Student: The target is ribosomal protein eL22-like 1: MAPSKDKKPKKAWSFTLDLTHPVEDGIFDSVNFEQFLKERIKVNGKTGNLGSIVHIGRLKSKITVSSEKKFSKRYLKYLTKKYLKKNNLRDWLRVVASDKETYELRYFQISQDDESESEE

The starting binder is: PPDPEEAKRLVLKKVERFLPERRRLMEELLDEAVEEAKRRGISLAEAMDKSLQKTVREGINVKDKKILRAYQKKFESHRILKRFIRKAERRLSQ

Co-folded model of the target and the binder:
Amino acid sequence: MAPSKDKKPKKAWSFTLDLTHPVEDGIFDSVNFEQFLKERIKVNGKTGNLGSIVHIGRLKSKITVSSEKKFSKRYLKYLTKKYLKKNNLRDWLRVVASDKETYELRYFQISQDDESESEE
Amino acid sequence: PPDPEEAKRLVLKKVERFLPERRRLMEELLDEAVEEAKRRGISLAEAMDKSLQKTVREGINVKDKKILRAYQKKFESHRILKRFIRKAERRLSQ
Repeated sequence: MAPSKDKKPKKAWSFTLDLTHPVEDGIFDSVNFEQFLKERIKVNGKTGNLGSIVHIGRLKSKITVSSEKKFSKRYLKYLTKKYLKKNNLRDWLRVVASDKETYELRYFQISQDDESESEE
Repeated sequence: PPDPEEAKRLVLKKVERFLPERRRLMEELLDEAVEEAKRRGISLAEAMDKSLQKTVREGINVKDKKILRAYQKKFESHRILKRFIRKAERRLSQ
């Protein structure tokens, strides 16, 4: 098995956006959100300048953003919140860090935890 | 698809464990979905999905905080019921 001329890039920063729940419920458009990220992520102070530095991939309801240059998880959160505001979803969805490399879109919990949730 | 009334019966057993205000809301949503499922000849799960999407569509631009919270609480109930219905329909299909 020989390495190809198109070697996989070495990405120093990689983050995942898990959109599973709102996409399954039909209230979030992951394709549109992916395009928003491609258009709004700045590289060298300019939007639309991803080139080979930032790669955005979508698999099912998860988006992965990988970068060869320094790229903060907080910047990704900021852009995600901006998208939610644009689409009137800020009252419905929170951007939550589910682990150190992943944000998840979660619904606000309105009720207190008085109800019992049964697995059966 | 499984009989919506049989699925409702199984779901009601799980709904009984909630506090009265949440339970009444869930029972109302469940009754409406059963009637819709019977009217349209669709599964209870499909009817609940449509009801859930309607709730979000109606609530997404609401500005009044109290009214918005009511839609969000209704949506929470939809999500819980959706999970219970899926389990009930799977059981009835065995």

Tutor: Every structure and outcome here is a computed prediction rather than a measurement.

Student: Would you expect the binder edit R83Q to destabilise the complex?

Tutor: No, stability likely stays about the same, so the start remains the working design. It has no reliable placement on the target, and the new Gln83, in binder helix 4, finds no lasting contact.

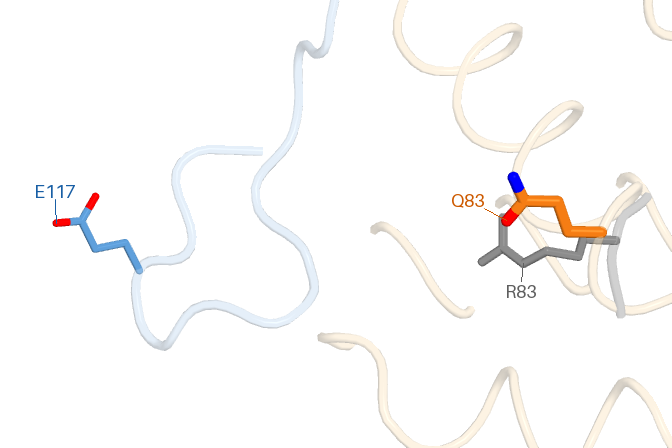
R83Q near target Glu117, with the old side chain gray, the new one orange and target residues blue. Each close-up shows one of several predicted models, with close polar atoms joined by dashes; the discussion ignores those that don't recur across predictions.

Student: True or false: the Q72T variant and the working design bind about equally?

Tutor: False; the variant is predicted to bind worse and is dropped. Threonine puts a shorter, branched side chain in helix 4, but neither design docks convincingly, so contacts cannot explain the loss.

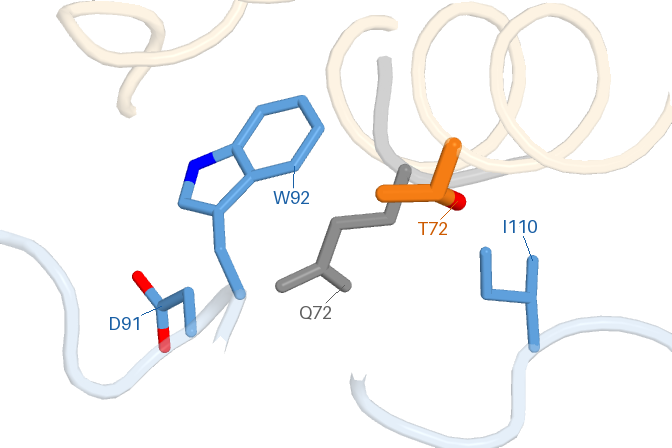
Q72T with target Asp91, Trp92 and Ile110.

Student: After L52Y and K87N, how well does this binder bind?

Tutor: Probably less well than before, so neither edit stays. Helix 3 gains an aromatic ring and helix 4 loses a positive charge. With the placement still uncertain, neither can be singled out.

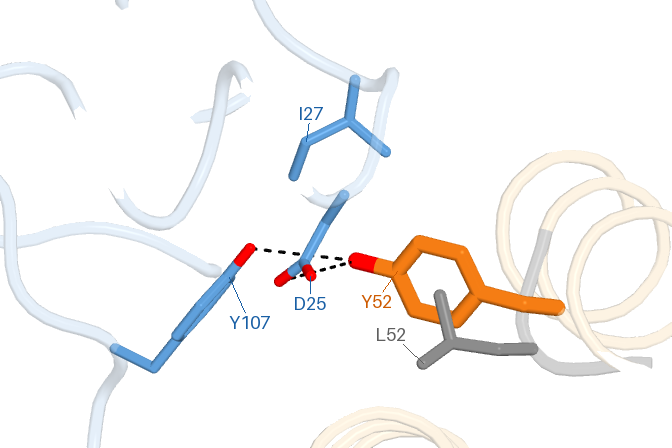
L52Y with target Asp25, Ile27 and Tyr107.

Student: Would you expect I60M with H78Y to destabilise the complex?

Tutor: No, the complex is likely stabilised, and both edits enter the working design. The binder now has a defined placement, with Met60 in helix 3 resting against target Asn88 and Leu89. A flexible, nonpolar methionine plausibly suits that leucine. Binder Tyr78, in helix 4, has no consistent target partner, but it could act indirectly, so the credit belongs to the pair.

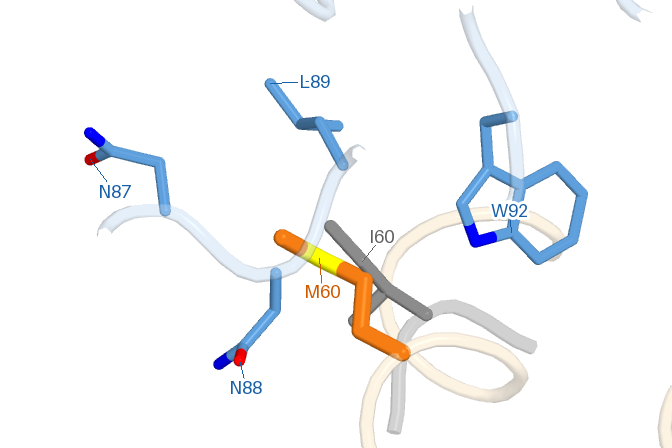
I60M with target Asn87, Asn88, Leu89 and Trp92.

Student: Suppose I claim that V56F leaves binding about equal. True or false?

Tutor: False; predicted binding is far better, and the edit is kept. In binder helix 3, Val56 lies against target Ile27 and Trp92. Phe56 holds both and also reaches target Leu89, suggesting that the larger ring fills this hydrophobic patch more completely. The gain comes even though binder Met60 loses its contacts with target Asn88 and Leu89.

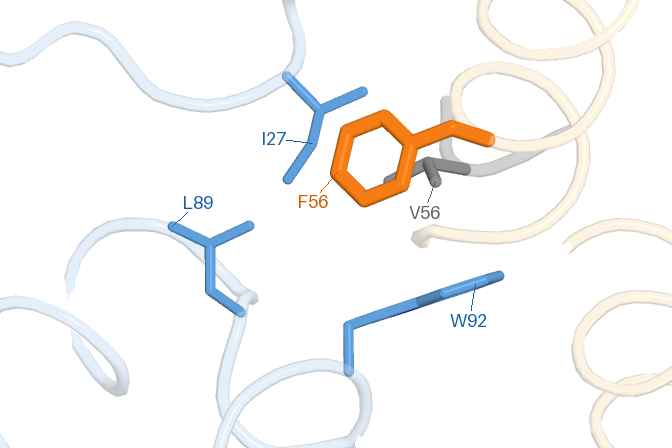
V56F with target Ile27, Leu89 and Trp92.

Student: How well does it bind after R69L, Q72F and F75L?

Tutor: Probably far less well, so the working design stands. All three sit in helix 4. Beforehand, binder Arg69 leans on target Ile110, while binder Gln72 hydrogen-bonds to the target's Asp91 backbone and meets its Trp92 and Ile110. Binder Phe75 nestles among target Ile27, Trp92 and Tyr107. Afterwards there is no dependable placement. Phenylalanine cannot supply glutamine's hydrogen bond, and leucine offers less surface than a ring, so several losses may add up.

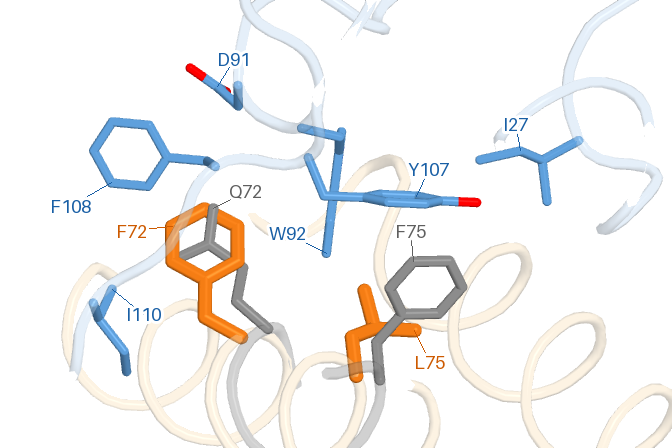
Q72F and F75L with target Ile27, Asp91, Trp92, Tyr107 and Ile110.

Student: Would R17I be expected to destabilise the complex?

Tutor: Yes, likely by a lot, and it is discarded. Binder Arg17, in helix 1, only grazes target Ser116, and Ile17 has no stable contact. However, the binder shifts, and its Gln53 and Glu76 lose hydrogen bonds to the backbones of target Asp25 and Ser111, respectively. The damage seems indirect, and the local contacts do not explain the shift.

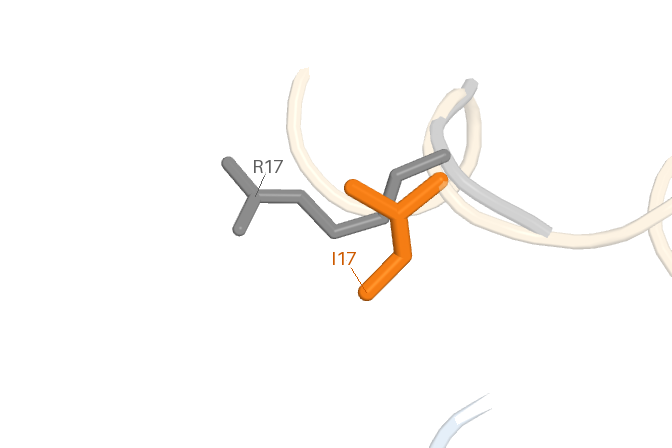
R17I, with the old binder laid onto the new pose and no target residue close enough to draw.

Student: True or false: a variant with D49Q, Q53K and R57Q binds about as well as the working design?

Tutor: False; it is predicted to bind better, and all three helix 3 edits carry forward. Binder Asp49 has no regular partner, whereas Gln49 hydrogen-bonds to the backbone of target Asp25. It takes over that role from binder Gln53, whose replacement lysine just brushes target Gly26. Binder position 57 makes no lasting contact either way. Removing a negative charge near an acidic stretch of the target may help, though this step isolates no edit.

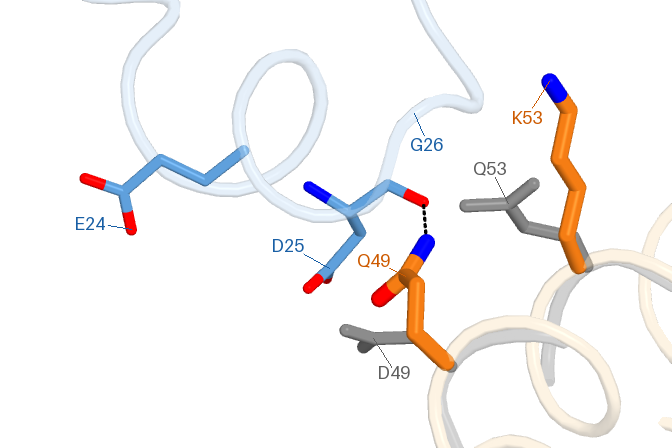
Q53K and D49Q with target Glu24, Asp25 and Gly26.

Student: After K73R and R79E, how well does it bind?

Tutor: Probably far less well, and both helix 4 edits are dropped. Binder position 73 contacts target Ile110 as either lysine or arginine. Binder Glu79 still meets target Tyr107, but Arg79's salt bridge to target Asp25 is gone, making the charge reversal the likelier culprit. Binder Phe75 also loses target Ile27, and binder Glu76 loses its packing and hydrogen bond with target Ile110.

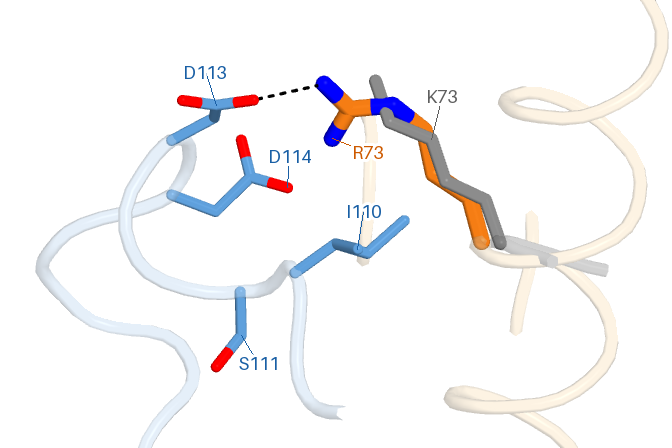
K73R with target Ile110, Ser111, Asp113 and Asp114.

Student: Would you expect G59F with I80Y to destabilise the complex?

Tutor: Yes, it is likely much less stable, so neither is kept. Binder position 59, in helix 3, skims target Trp92 before and after. Position 80, in helix 4, trades a faint contact with target Asp114 for one with target Gln109. Binder Met60 gains packing with target Asn88 and a hydrogen bond from its own backbone to target Trp92, while binder Arg69 loses target Ile110. These changes do not readily explain so large a drop.

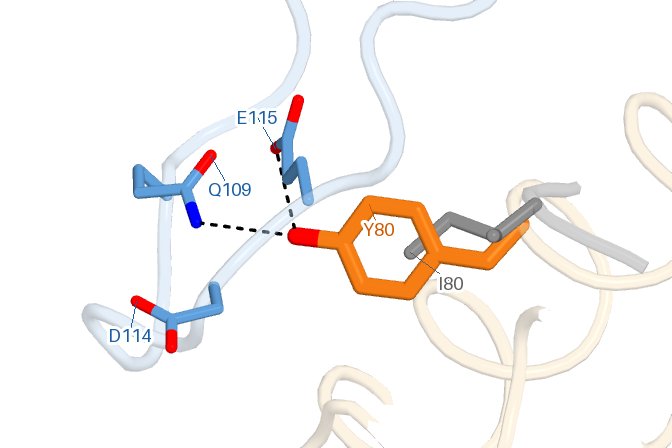
I80Y with target Gln109, Asp114 and Glu115.

Student: My claim is that G59R, Y71L and F75A together leave binding about equal. True or false?

Tutor: False; modelled binding is far worse, and the variant is set aside. It no longer settles reliably on the target. In the working design, binder Gly59 and Tyr71 sit at the fringe of target Trp92, while binder Phe75 engages target Ile27, Trp92 and Tyr107. Cutting that ring to a methyl group plausibly leaves a gap, though the other edits may contribute.

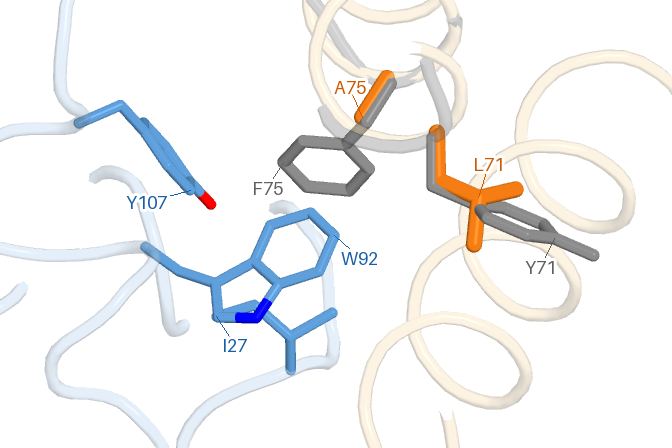
F75A and Y71L, with the variant laid onto the earlier pose beside target Ile27, Trp92 and Tyr107.

Student: How well does it bind after F18Y?

Tutor: Probably about as well as before, so Phe18 stays. This binder loop residue lies against target Asp114 and Glu117, while tyrosine lies against target Asp113 instead. Either ring seems acceptable along this acidic stretch.

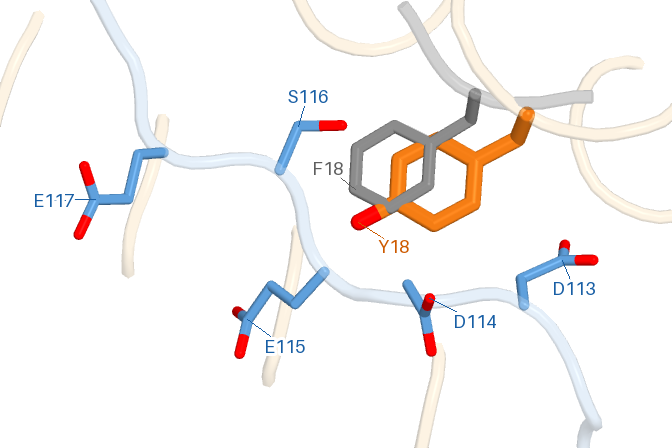
F18Y with target Asp113, Asp114 and Glu117.

Student: Would R17M with E76K destabilise the complex?

Tutor: Yes, it likely would, and neither carries forward. Binder position 17 swaps a glancing contact with target Glu117 for one with target Glu120. Binder Glu76, in helix 4, sits near the like charge of target Asp114, so lysine looks attractive. Yet the glutamate hydrogen-bonds to the target's Ile110 and Ser111 backbones and Ser111 side chain, whereas lysine only rests against Asp114. Binder Arg22 also loses its bond to target Ser111, and binder Arg69 and Lys73 lose target Ile110. That network may outweigh the repulsion, although R17M could share the blame.

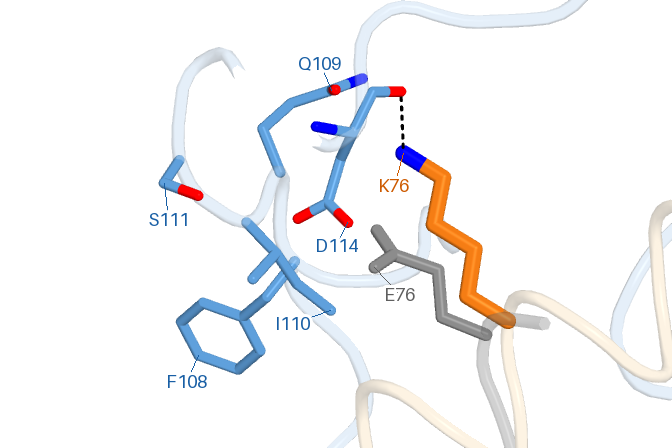
E76K with target Ile110, Ser111 and Asp114.

Student: True or false: with K53I, L68N and R79L, binding stays about equal?

Tutor: False; it is predicted to be far worse, so the working design is unchanged. Binder Ile53 sits more snugly on target Gly26 than lysine does. In helix 4, however, Asn68 hardly reaches target Asp91 and Trp92, which Leu68 covers. Binder Leu79 touches target Asp25 and Tyr107 but cannot form arginine's salt bridge. Elsewhere, binder Lys73 loses target Ile110, while binder Lys65 gains a salt bridge to target Asp91 and binder Tyr71 closes on target Trp92. The gains apparently fail to offset the losses.

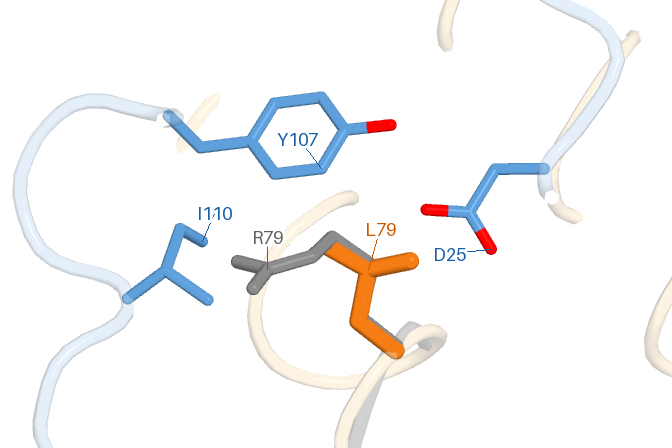
R79L, with the old binder laid onto the new pose beside target Asp25, Tyr107 and Ile110.

Student: After R24K, how well does this binder bind?

Tutor: Probably about as well as before, and the edit is not adopted. This helix 2 position keeps its positive charge and has no persistent target contact in either form, which fits a neutral result.

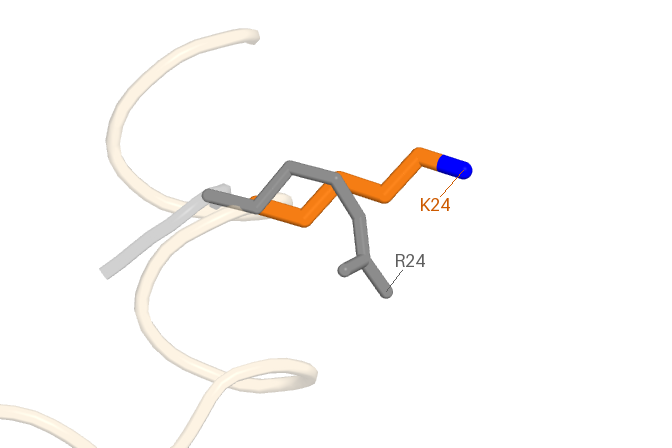
R24K, with no target residue close enough to draw.

Student: Would you expect Q72W to destabilise the complex?

Tutor: Yes, it is likely destabilised, so binder Gln72 stays. Tryptophan keeps the hydrogen bond to the target's Asp91 backbone and the packing on its Trp92 and Ile110, and adds its Phe108. Binder Met60 and Arg79 also gain packing on target Asn88 and Asp25, respectively. But binder Lys73 loses target Ile110, and binder Glu76 loses its hydrogen bonds to target Ser111. The bulky ring may disturb that neighbouring network.

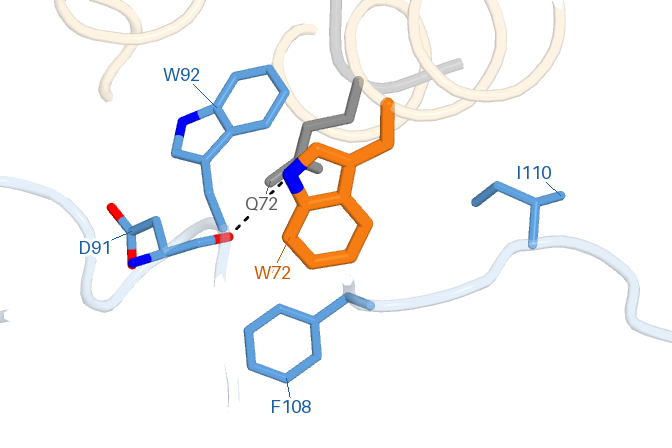
Q72W with target Asp91, Trp92, Phe108 and Ile110.

Student: Which design comes out best overall?

Tutor: The one carrying D49Q, Q53K, V56F, R57Q, I60M and H78Y. It has a confidently modelled interface and is predicted to bind far better than the start: PPDPEEAKRLVLKKVERFLPERRRLMEELLDEAVEEAKRRGISLAEAMQKSLKKTFQEGMNVKDKKILRAYQKKFESYRILKRFIRKAERRLSQ

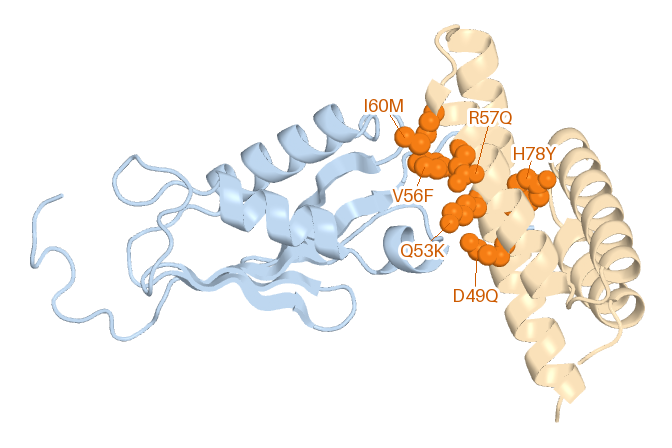
The final complex, with the target pale blue, the binder pale orange and side chains that differ from the start as orange spheres.

Student: What does this target want from a binder?

Tutor: The predictions favor a hydrophobic centre, with binder Phe56, Leu68 and Phe75 together covering target Ile27, Leu89, Trp92 and Tyr107. The ring at 56 has the clearest support, since a single edit isolates it.

Around that centre they favor hydrogen bonds from binder Gln49 to target Asp25, binder Gln72 to target Asp91, and binder Glu76 to target Ile110 and Ser111. The long side chains of binder Arg69 and Lys73 flank that isoleucine. Positive binder residues meet the target's acids: Arg79 and Lys82 pair with Asp25, Arg86 with Glu24, and Arg22 with Asp114. Binder Leu19 and an aromatic ring at 18 line the target's acidic end.

They disfavor threonine or tryptophan at binder position 72, and isoleucine at 17 despite its marginal contact. Steps with combined edits also caution against shrinking Phe75, making Leu68 polar, reversing Glu76, removing Arg79's positive charge, or adding bulk at 59 and 80. Extra packing appears a poor trade when it costs these hydrogen bonds and salt bridges.